Nanobody variants against a retroviral aspartyl protease domain from Chloroflexota

The binder, a nanobody, covers a patch of strands and connecting loops on the target, where nonpolar side chains and exposed backbone lie among charged residues. The target is a retroviral aspartyl protease domain, from a family that cuts peptide bonds using catalytic aspartates. Structures and outcomes alike were computed; no binding was measured.

Target sequence: MTTRSDRIAARRAYGGVLVVNAVLNGIFRVELLVDTAAAITSITPRTAERLGIEVRHPLRHDRVATAHSRRLVLVPVVKLDSIAVGPFQVEGLEVQIIEFPSQLRIHGSLGINFLARFRPTFEFDTATLILRPLPG
Starting nanobody sequence: QVQLVESGGGLVQPGGSLRLSCAASGSIASMLSVGWYRQAPGEQRESVASMNSKGKTYYADSVKGRFTISRDNAKNTVALQMNSLKPEDTAVYYCHALRRRNNDFVEYWGQGTQVTVSS

The two are predicted to dock like this:
């Protein structure tokens, strides 16, 4: 039986979370932690720099909570030309610029503003994210 | 199964020019992106110039206005014209291509070509 194209190969990392490959702006392959607790997809400042994204003039700043701080912090929001995950591509996706601990070895997180375009299914035992398009 | 082979590196004086070429054993027209990375001793490999499938180009800030990426789909080649070279451009330059395959991505890398900018 052939592998369905809506099945995205992932790896289980750091406590069992799924990390997937993505391609930003059709140029850079990155690894993103799949995070249903994040409303907005994020990338690291280093990743934004590699993309040539000017963060000094963002679309806006968002207030986000961090697990380490009880205070909200302001992070810039910018727009990607595109993000591809498996066979799927989303253009113009807004992303927050957020630093992650270097031990995670990730370039950001894949949040609800991407995932909610699909009916995602998580198969942790096979390290697979299934992305079925929404009807209509 | 795509092989990438770089050529055109060498020793050049500051202010000089070099043209790097990358020959691919398969079609580059089908790639999500093609491009050039470089790595100086003790440094991480960094993107220098890239072009996506729609022809949009991306350059590192340090090379904008001095370097130009181009591709020739009929000849399956990617080129990097490097003008106004500086000592900090000294590095091994790698051709890179990125392709979608089924439900993931495949990266191809060349062997690298040395560029040295020195008096």
């Amino acid at each position: 039986m052939t592998t369905r194209s809506d099945r995205i190969a992932a790896r289980r990392a750091y406590g069992g979370v799924l990390v997937v490959n993505a391609v930003l702006n059709g140029i850079f392959r990155v690894e993103l932690l799949v995070d249903t607790a994040a409303a907005i997809t994020s990338i690291t400042p280093r990743t934004a720099e590699r993309l040539g994204i000017e963060v000094r003039h963002p679309l806006r700043h968002d207030r986000v909570a961090t697990a380490h701080s009880r205070r909200l912090v302001l992070v810039p929001v910018v727009k990607l030309d595109s993000i591809a995950v498996g066979p799927f591509q989303v253009e113009g996706l807004e992303v927050q610029i957020i630093e992650f601990p270097s031990q995670l070895r990730i370039h950001g997180s894949l949040g609800i503003n991407f995932l909610a375009r699909f009916r995602p299914t998580f198969e942790f035992d096979t390290a697979t994210l299934i992305l079925r398009p929404l009807p209509g | 199964q795509v092989q990438l082979v770089e050529s055109g590196g060498g020793l050049v004086q500051p202010g000089g020019s070099l043209r790097l070429s990358c020959a691919a054993s398969g079609s580059i027209a089908s790639m999500l992106s093609v491009g050039w990375y470089r790595q100086a001793p003790g440094e991480q490999r960094e993107s220098v110039a890239s072009m996506n499938s729609k022809g949009k180009t991306y350059y590192a800030d340090s090379v904008k206005g001095r370097f130009t990426i181009s591709r020739d789909n009929a000849k399956n080649t990617v080129a990097l014209q490097m003008n106004s070279l500086k000592p900090e451009d000294t590095a091994v330059y790698y051709c890179h291509a990125l392709r979608r395959r089924n439900n993931d991505f495949v990266e191809y890398w060349g062997q690298g070509t040395q560029v040295t900018v020195s008096s």

Residues are numbered sequentially along each chain, not by an antibody scheme. In the starting model, CDR3 supplied F105, which lay against the target's N21, A22, V23, A84, V85 and G86, and E107, which formed a salt bridge with the target's R29. L98 met V23, and N103 hydrogen-bonded to the backbone of R7. From CDR2, K54 and K56 formed salt bridges with the target's E91 and D81, while S50, N52 and Y58 gathered around I27. CDR1 added S33, also against I27.

1. The first variant carried F105L in CDR3, replacing the phenylalanine that covered N21 to V23 and A84 to G86 of the target. The mutation was strongly disfavored by the calculation, and the parent sequence was kept. The model gave no reliable placement for L105. Both residues are nonpolar, so the likely loss was the breadth of the flat aromatic ring.

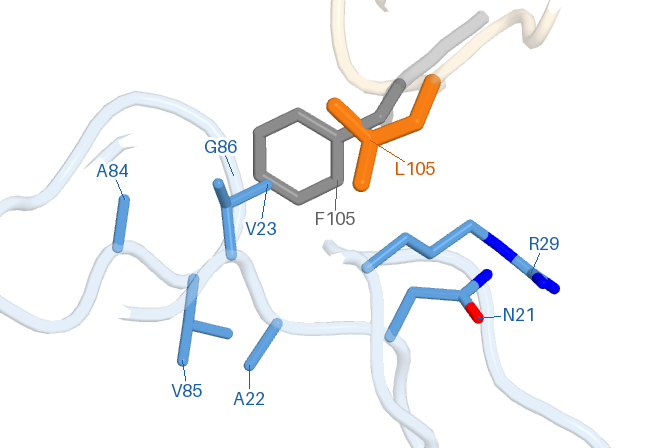
Close-up of F105L, with the old side chain in gray, the new one in orange and target residues N21, A22, V23, R29, A84, V85 and G86 in blue. In every panel, a dashed line is a polar contact in that particular model; the discussion ignores those that don't recur across predictions.

2. D104E + E107L changed two CDR3 acids. In the parent sequence, D104 hydrogen-bonded to the target's N21 and E107 paired with R29. The pair was predicted to be highly deleterious and was not carried forward. Neither new residue could be placed with confidence. L107 cannot pair with an arginine, which may have contributed, but the two effects were not separated.

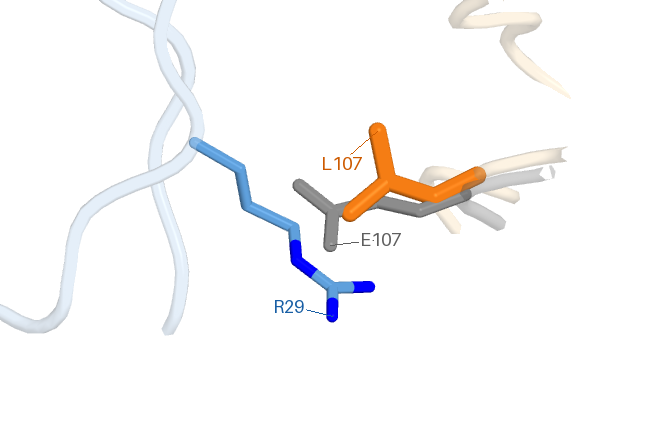
Close-up of E107L beside target residue R29.

3. S50T + Y58F altered CDR2. S50 rested on the target's I27; Y58 touched N25 and I27 and hydrogen-bonded to D81. This variant greatly underperformed the parent sequence in silico, so neither mutation was kept. The contacts of T50 and F58 stayed unresolved. Phenylalanine lacks the hydroxyl of tyrosine, a plausible cost near D81, though the added bulk of threonine could equally have mattered.

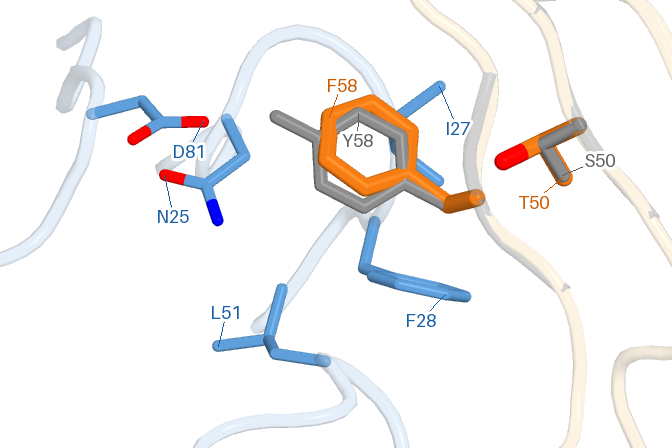
Close-up of S50T and Y58F, laid onto the earlier design's pose, with target residues N25, I27, F28, L51 and D81.

4. S30G + S33A fell in CDR1. S30 had no lasting contact with the target, whereas S33 sat against I27. Together the mutations were expected to enhance affinity, and both were carried into a new parent sequence. A33 still met I27, G30 still touched nothing consistently, and the binder's Y58 gained contact with L51. Removing a polar hydroxyl beside isoleucine may have helped, but the share owed to S30G is unknown.

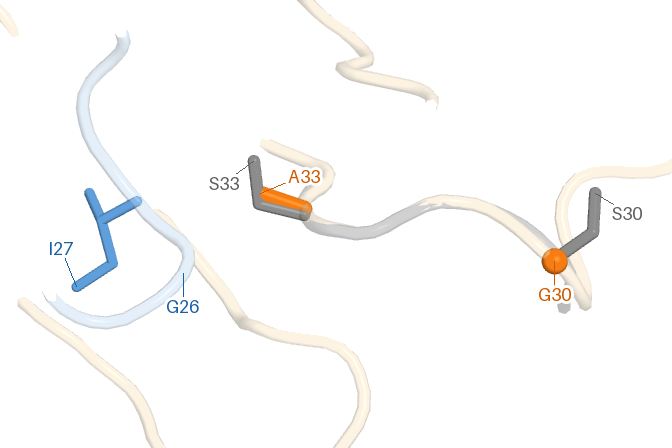
Close-up of S30G and S33A with target residues G26 and I27.

5. E107Q was tested alone in CDR3, where E107 both lay against R29 of the target and formed a salt bridge with it. The calculation strongly disfavored the mutation, and E107 remained. No dependable contacts emerged for Q107. Glutamine is close to glutamate in size but carries no charge, so the negative charge itself probably mattered here.

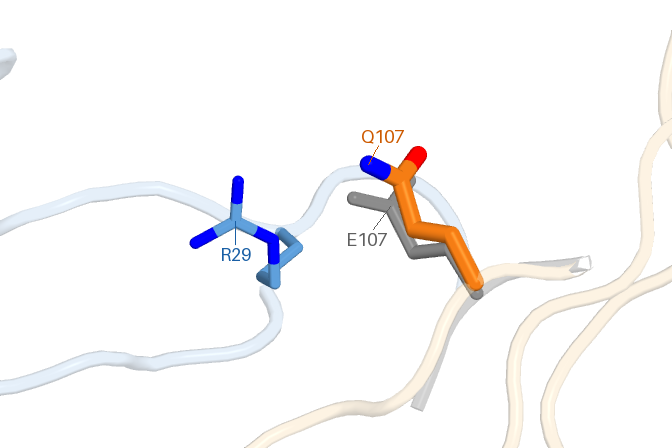
Close-up of E107Q, laid onto the earlier design's pose, with target residue R29.

6. F105I + E107L returned to two CDR3 positions. F105 covered N21, A22, V23, A84 and V85 of the target, and E107 held R29. The combination was predicted to be severely deleterious, leaving the parent sequence unchanged. Neither replacement settled into a trustworthy pose. One mutation removed an aromatic ring and the other a charge; either loss could have been costly, and this variant cannot apportion the blame.

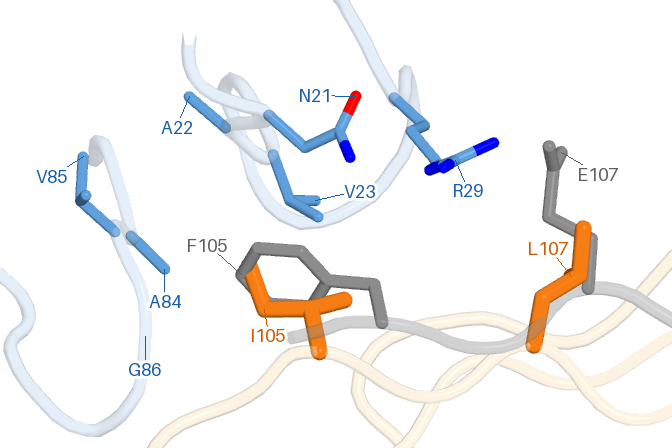
Close-up of F105I and E107L with target residues N21, A22, V23, R29, A84, V85 and G86.

7. R99L + R100L replaced neighboring arginines in CDR3. R99 made no steady contact, while R100 hydrogen-bonded to the backbone of the target's G86 and lay against P87. This variant outperformed its parent in silico, and both leucines were carried forward. L100 rested on G86 and P87, L99 remained without a steady contact, and the D104 hydrogen bond to N21 disappeared. A nonpolar side chain probably suited P87, although the pair was not split.

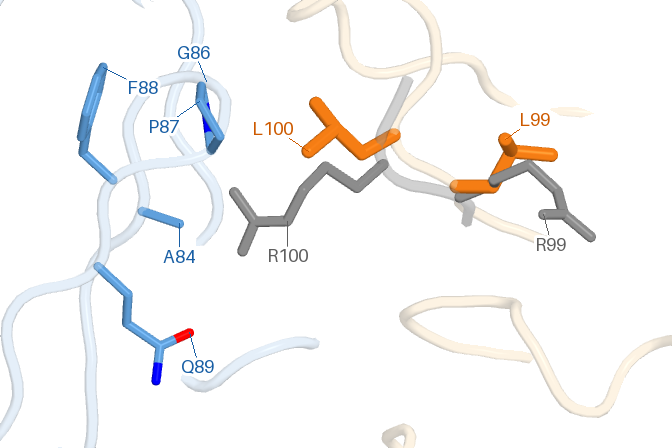
Close-up of R99L and R100L with target residues A84, G86, P87, F88 and Q89.

8. A33S + K56R restored the original CDR1 serine and changed a CDR2 lysine. A33 touched the target's I27, and K56 formed a salt bridge with D81. The pair was expected to reduce affinity sharply, so A33 and K56 stayed. Neither new side chain had a well-defined placement. Arginine keeps the positive charge, so loss of charge cannot explain the result; its different size and shape might, but the cause remains open.

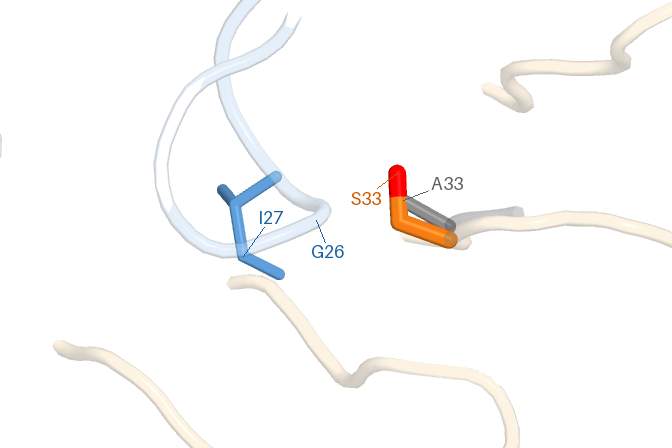
Close-up of A33S, laid onto the earlier design's pose, with target residues G26 and I27.

9. Y58N + E107L joined a CDR2 mutation to one in CDR3. In this parent sequence Y58 lay against F28 and L51 of the target, and E107 paired with R29. The calculation strongly disfavored the variant, and neither mutation was adopted. The new contacts could not be assigned. Losing the acid opposite R29 is a reasonable explanation, but the smaller N58 changed at the same time.

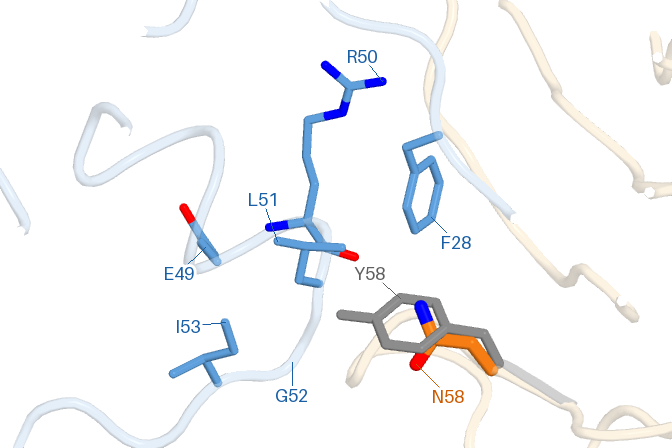
Close-up of Y58N, laid onto the earlier design's pose, with target residues F28, E49, R50, L51, G52 and I53.

10. N52T + L100P spanned CDR2 and CDR3. N52 hydrogen-bonded to the backbone of the target's N25 and touched G26 and I27; L100 lay on G86 and P87. The variant underperformed by a wide margin in silico, and the parent sequence stood. T52 kept only I27, and P100 had no stable contact. D104 regained its hydrogen bond to N21, while F105 lost R29. The smaller, more rigid proline probably could not replace leucine's contact, but N52T may also have contributed.

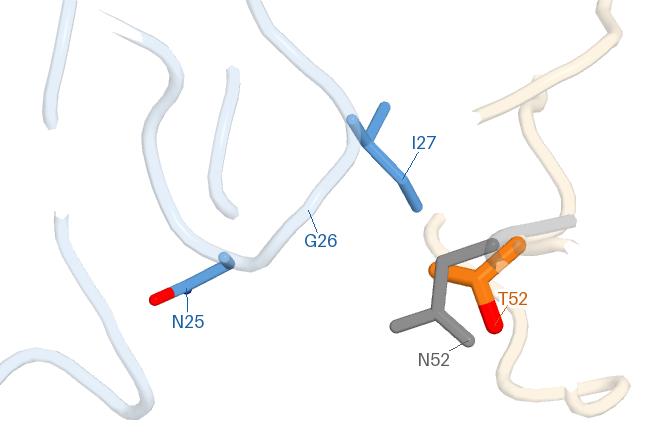
Close-up of N52T with target residues N25, G26 and I27.

11. E107D shortened the CDR3 acid that touched R29 of the target and formed a salt bridge with it. The mutation was predicted to be beneficial, and D107 entered the parent sequence. The salt bridge survived without the additional packing, while the binder's L98 gained contact with R29. Aspartate keeps the charge on a shorter side chain, which may have made room for L98.

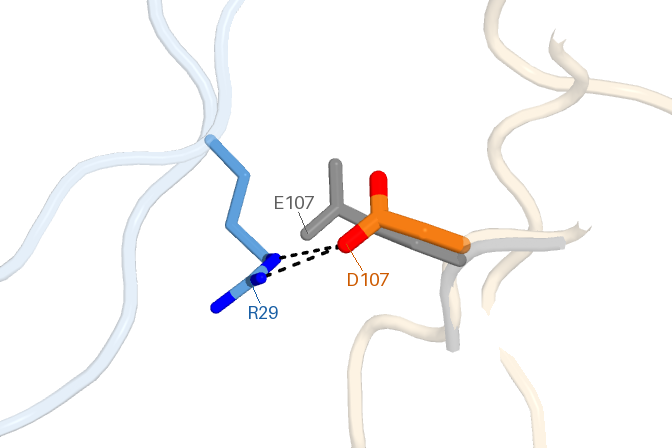
Close-up of E107D with target residue R29.

12. N103D changed a CDR3 residue that hydrogen-bonded to the backbone of the target's R4, S5 and R7 and also lay against S5 and P87. It was disfavored by the calculation, and N103 was retained. D103 kept its packing and the hydrogen bond to S5, but lost those to R4 and R7. The residues are similar in size, so replacing the neutral amide with a charged acid probably cost those bonds.

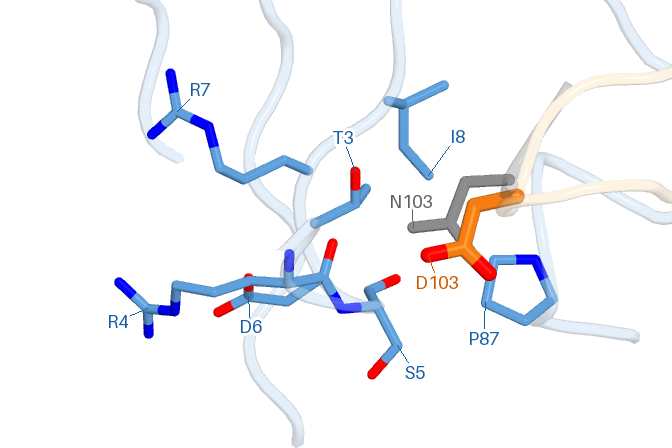
Close-up of N103D with target residues T3, R4, S5, D6, R7, I8 and P87.

13. A33F + D107M enlarged a CDR1 residue and replaced a CDR3 acid. A33 rested on the target's I27, and D107 formed the salt bridge with R29. This combination was predicted to be strongly deleterious and went no further. Its interface could not be modelled with confidence. Methionine offers R29 no charge, and phenylalanine is much bulkier than alanine; either change might account for the result.

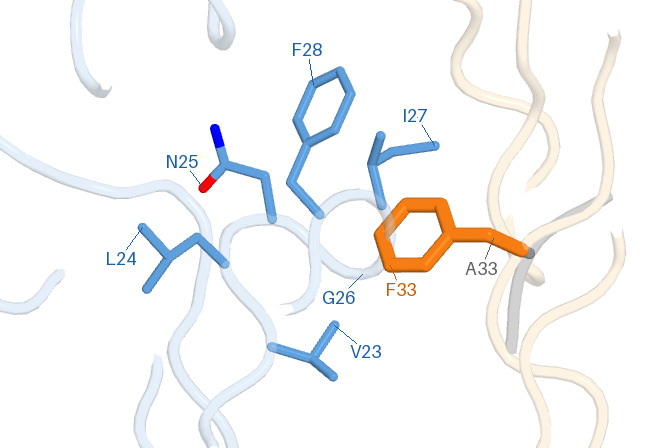
Close-up of A33F, laid onto the earlier design's pose, with target residues V23, L24, N25, G26, I27 and F28.

14. L100F put an aromatic ring in CDR3 where L100 touched G86 and P87 of the target. The mutation was predicted to be neutral, and the parent sequence kept its leucine. F100 made the same two contacts. D104 gained a hydrogen bond to N21, while N103 lost its contact with P87. Both side chains are large and nonpolar, which may explain why they were interchangeable here.

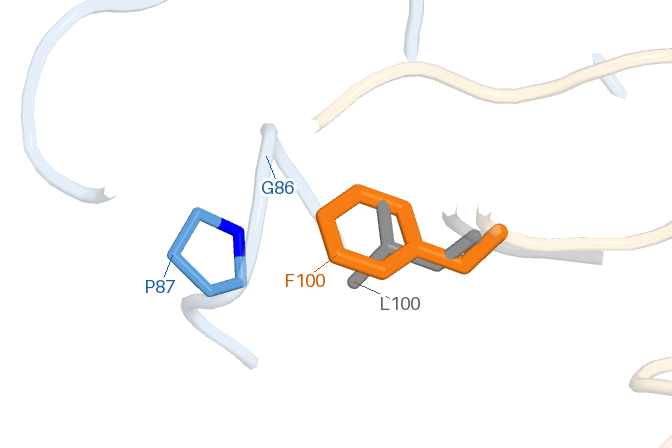
Close-up of L100F with target residues G86 and P87.

15. N103W + F105H altered two CDR3 contacts. N103 hydrogen-bonded to the backbone of R4, S5 and R7 and touched S5 and P87; F105 covered N21, A22, V23, R29, A84, V85 and G86 of the target. Together they were expected to reduce affinity, so both original residues stayed. W103 bonded to the backbone of T3 and lay on T3, S5 and P87, while H105 no longer reached N21, A22 or V85. Histidine is aromatic but smaller and more polar, a likely handicap there, though N103W may share responsibility.

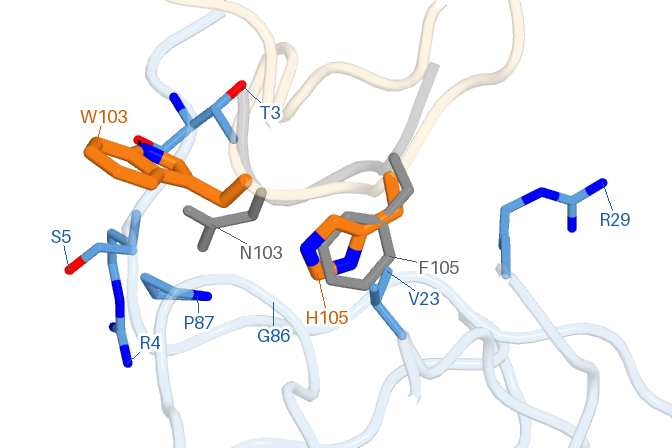
Close-up of N103W and F105H with target residues T3, R4, S5, V23, R29, G86 and P87.

16. L98V trimmed a CDR3 side chain that lay against V23 and R29 of the target. The calculation strongly disfavored the mutation, and L98 was kept. V98 only grazed V23 and I27. The binder's L32 gained contact with V23, and D104 touched A9 and hydrogen-bonded to N21, yet these gains did not compensate. Valine is nonpolar but shorter, so lost reach is the likely reason.

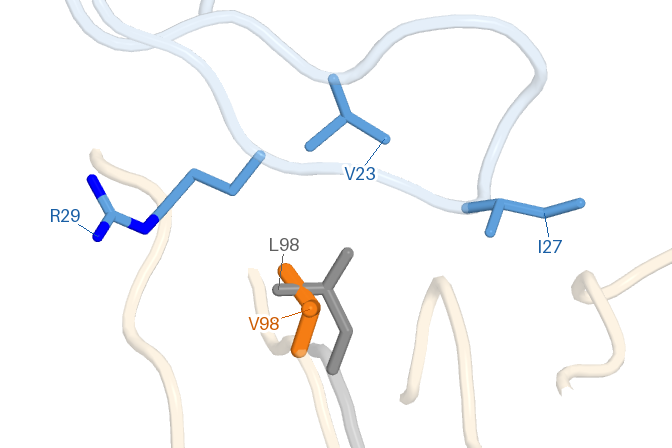
Close-up of L98V with target residues V23, I27 and R29.

17. Y58N was now tried alone in CDR2. Y58 hydrogen-bonded to N25 and D81 of the target and touched I27 and L51. The change made essentially no difference in silico, and the parent sequence retained tyrosine. N58 found other partners, touching F28 and hydrogen-bonding to the backbone of R50. Asparagine is smaller but still polar, so its new hydrogen bond may have offset the lost contacts.

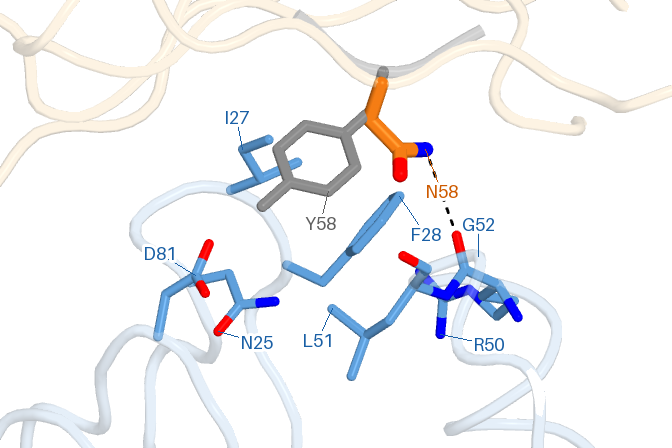
Close-up of Y58N with target residues N25, I27, F28, R50, L51, G52 and D81.

18. S50Y + L98F enlarged one residue in CDR2 and another in CDR3. S50 touched the target's I27, while L98 lay against V23 and R29. The pair was predicted to be highly deleterious, and neither mutation was accepted. No reliable contacts could be assigned to either ring. Excess bulk is a plausible cause, but the variant does not show which position was less able to absorb it.

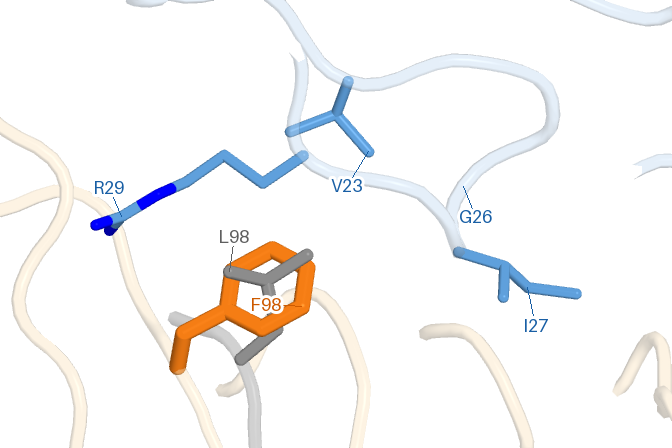
Close-up of L98F with target residues V23, G26, I27 and R29.

The best design overall was therefore the variant from paragraph 11, which combined S30G, S33A, R99L, R100L and E107D. It was predicted to outperform the starting nanobody by a large margin, although its modelled interface was only moderately confident.

Final nanobody sequence: QVQLVESGGGLVQPGGSLRLSCAASGSIAGMLAVGWYRQAPGEQRESVASMNSKGKTYYADSVKGRFTISRDNAKNTVALQMNSLKPEDTAVYYCHALLLRNNDFVDYWGQGTQVTVSS

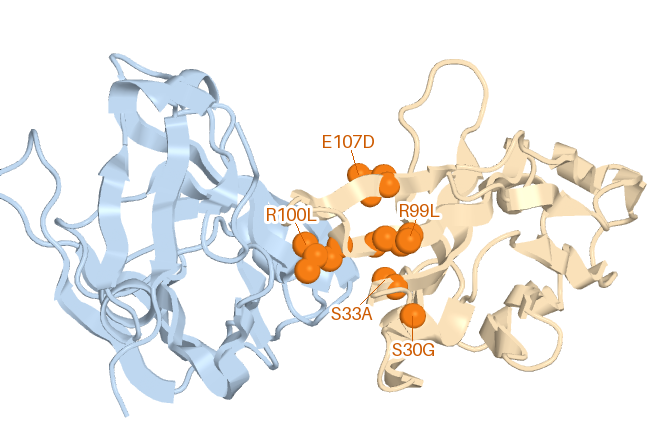
The whole final complex, with the target in pale blue, the binder in pale orange and the side chains that differ from the start as orange spheres.

What the predictions favor for this target is a CDR3 that combines a broad aromatic contact with a well-placed acid. At 105, phenylalanine covered the surface formed by N21 to V23 and A84 to G86. Leucine alone was heavily disfavored, and isoleucine and histidine appeared only in losing pairs. At 107, the side chain needs a negative charge for R29: aspartate was preferred to glutamate, while glutamine alone failed badly. Leucine and methionine also did poorly, always beside another mutation.

Leucine suited position 98, where valine was too small; phenylalanine remains unresolved because it was tested with S50Y. Position 100 favored a large nonpolar side chain against G86 and P87, with leucine and phenylalanine equivalent, while proline did poorly alongside N52T. Asparagine was the better choice than aspartate at 103, where it bonded to the target's backbone. The D104 hydrogen bond to N21 came and went without tracking the outcomes, so it is a weak guide.

Around I27, small residues at 33 and 50 are the cautious choice, though every substitution there was tested in a pair. N52 is worth keeping for its bond to the backbone of N25, with the same reservation. Position 58 accepted tyrosine or asparagine, while phenylalanine was tested only beside S50T. K54 and K56 supplied positive charges for E91 and D81; K54 was never varied, and K56R was never isolated. The changes to avoid first are those that remove the acid at 107, the aromatic ring at 105 or the reach of leucine at 98.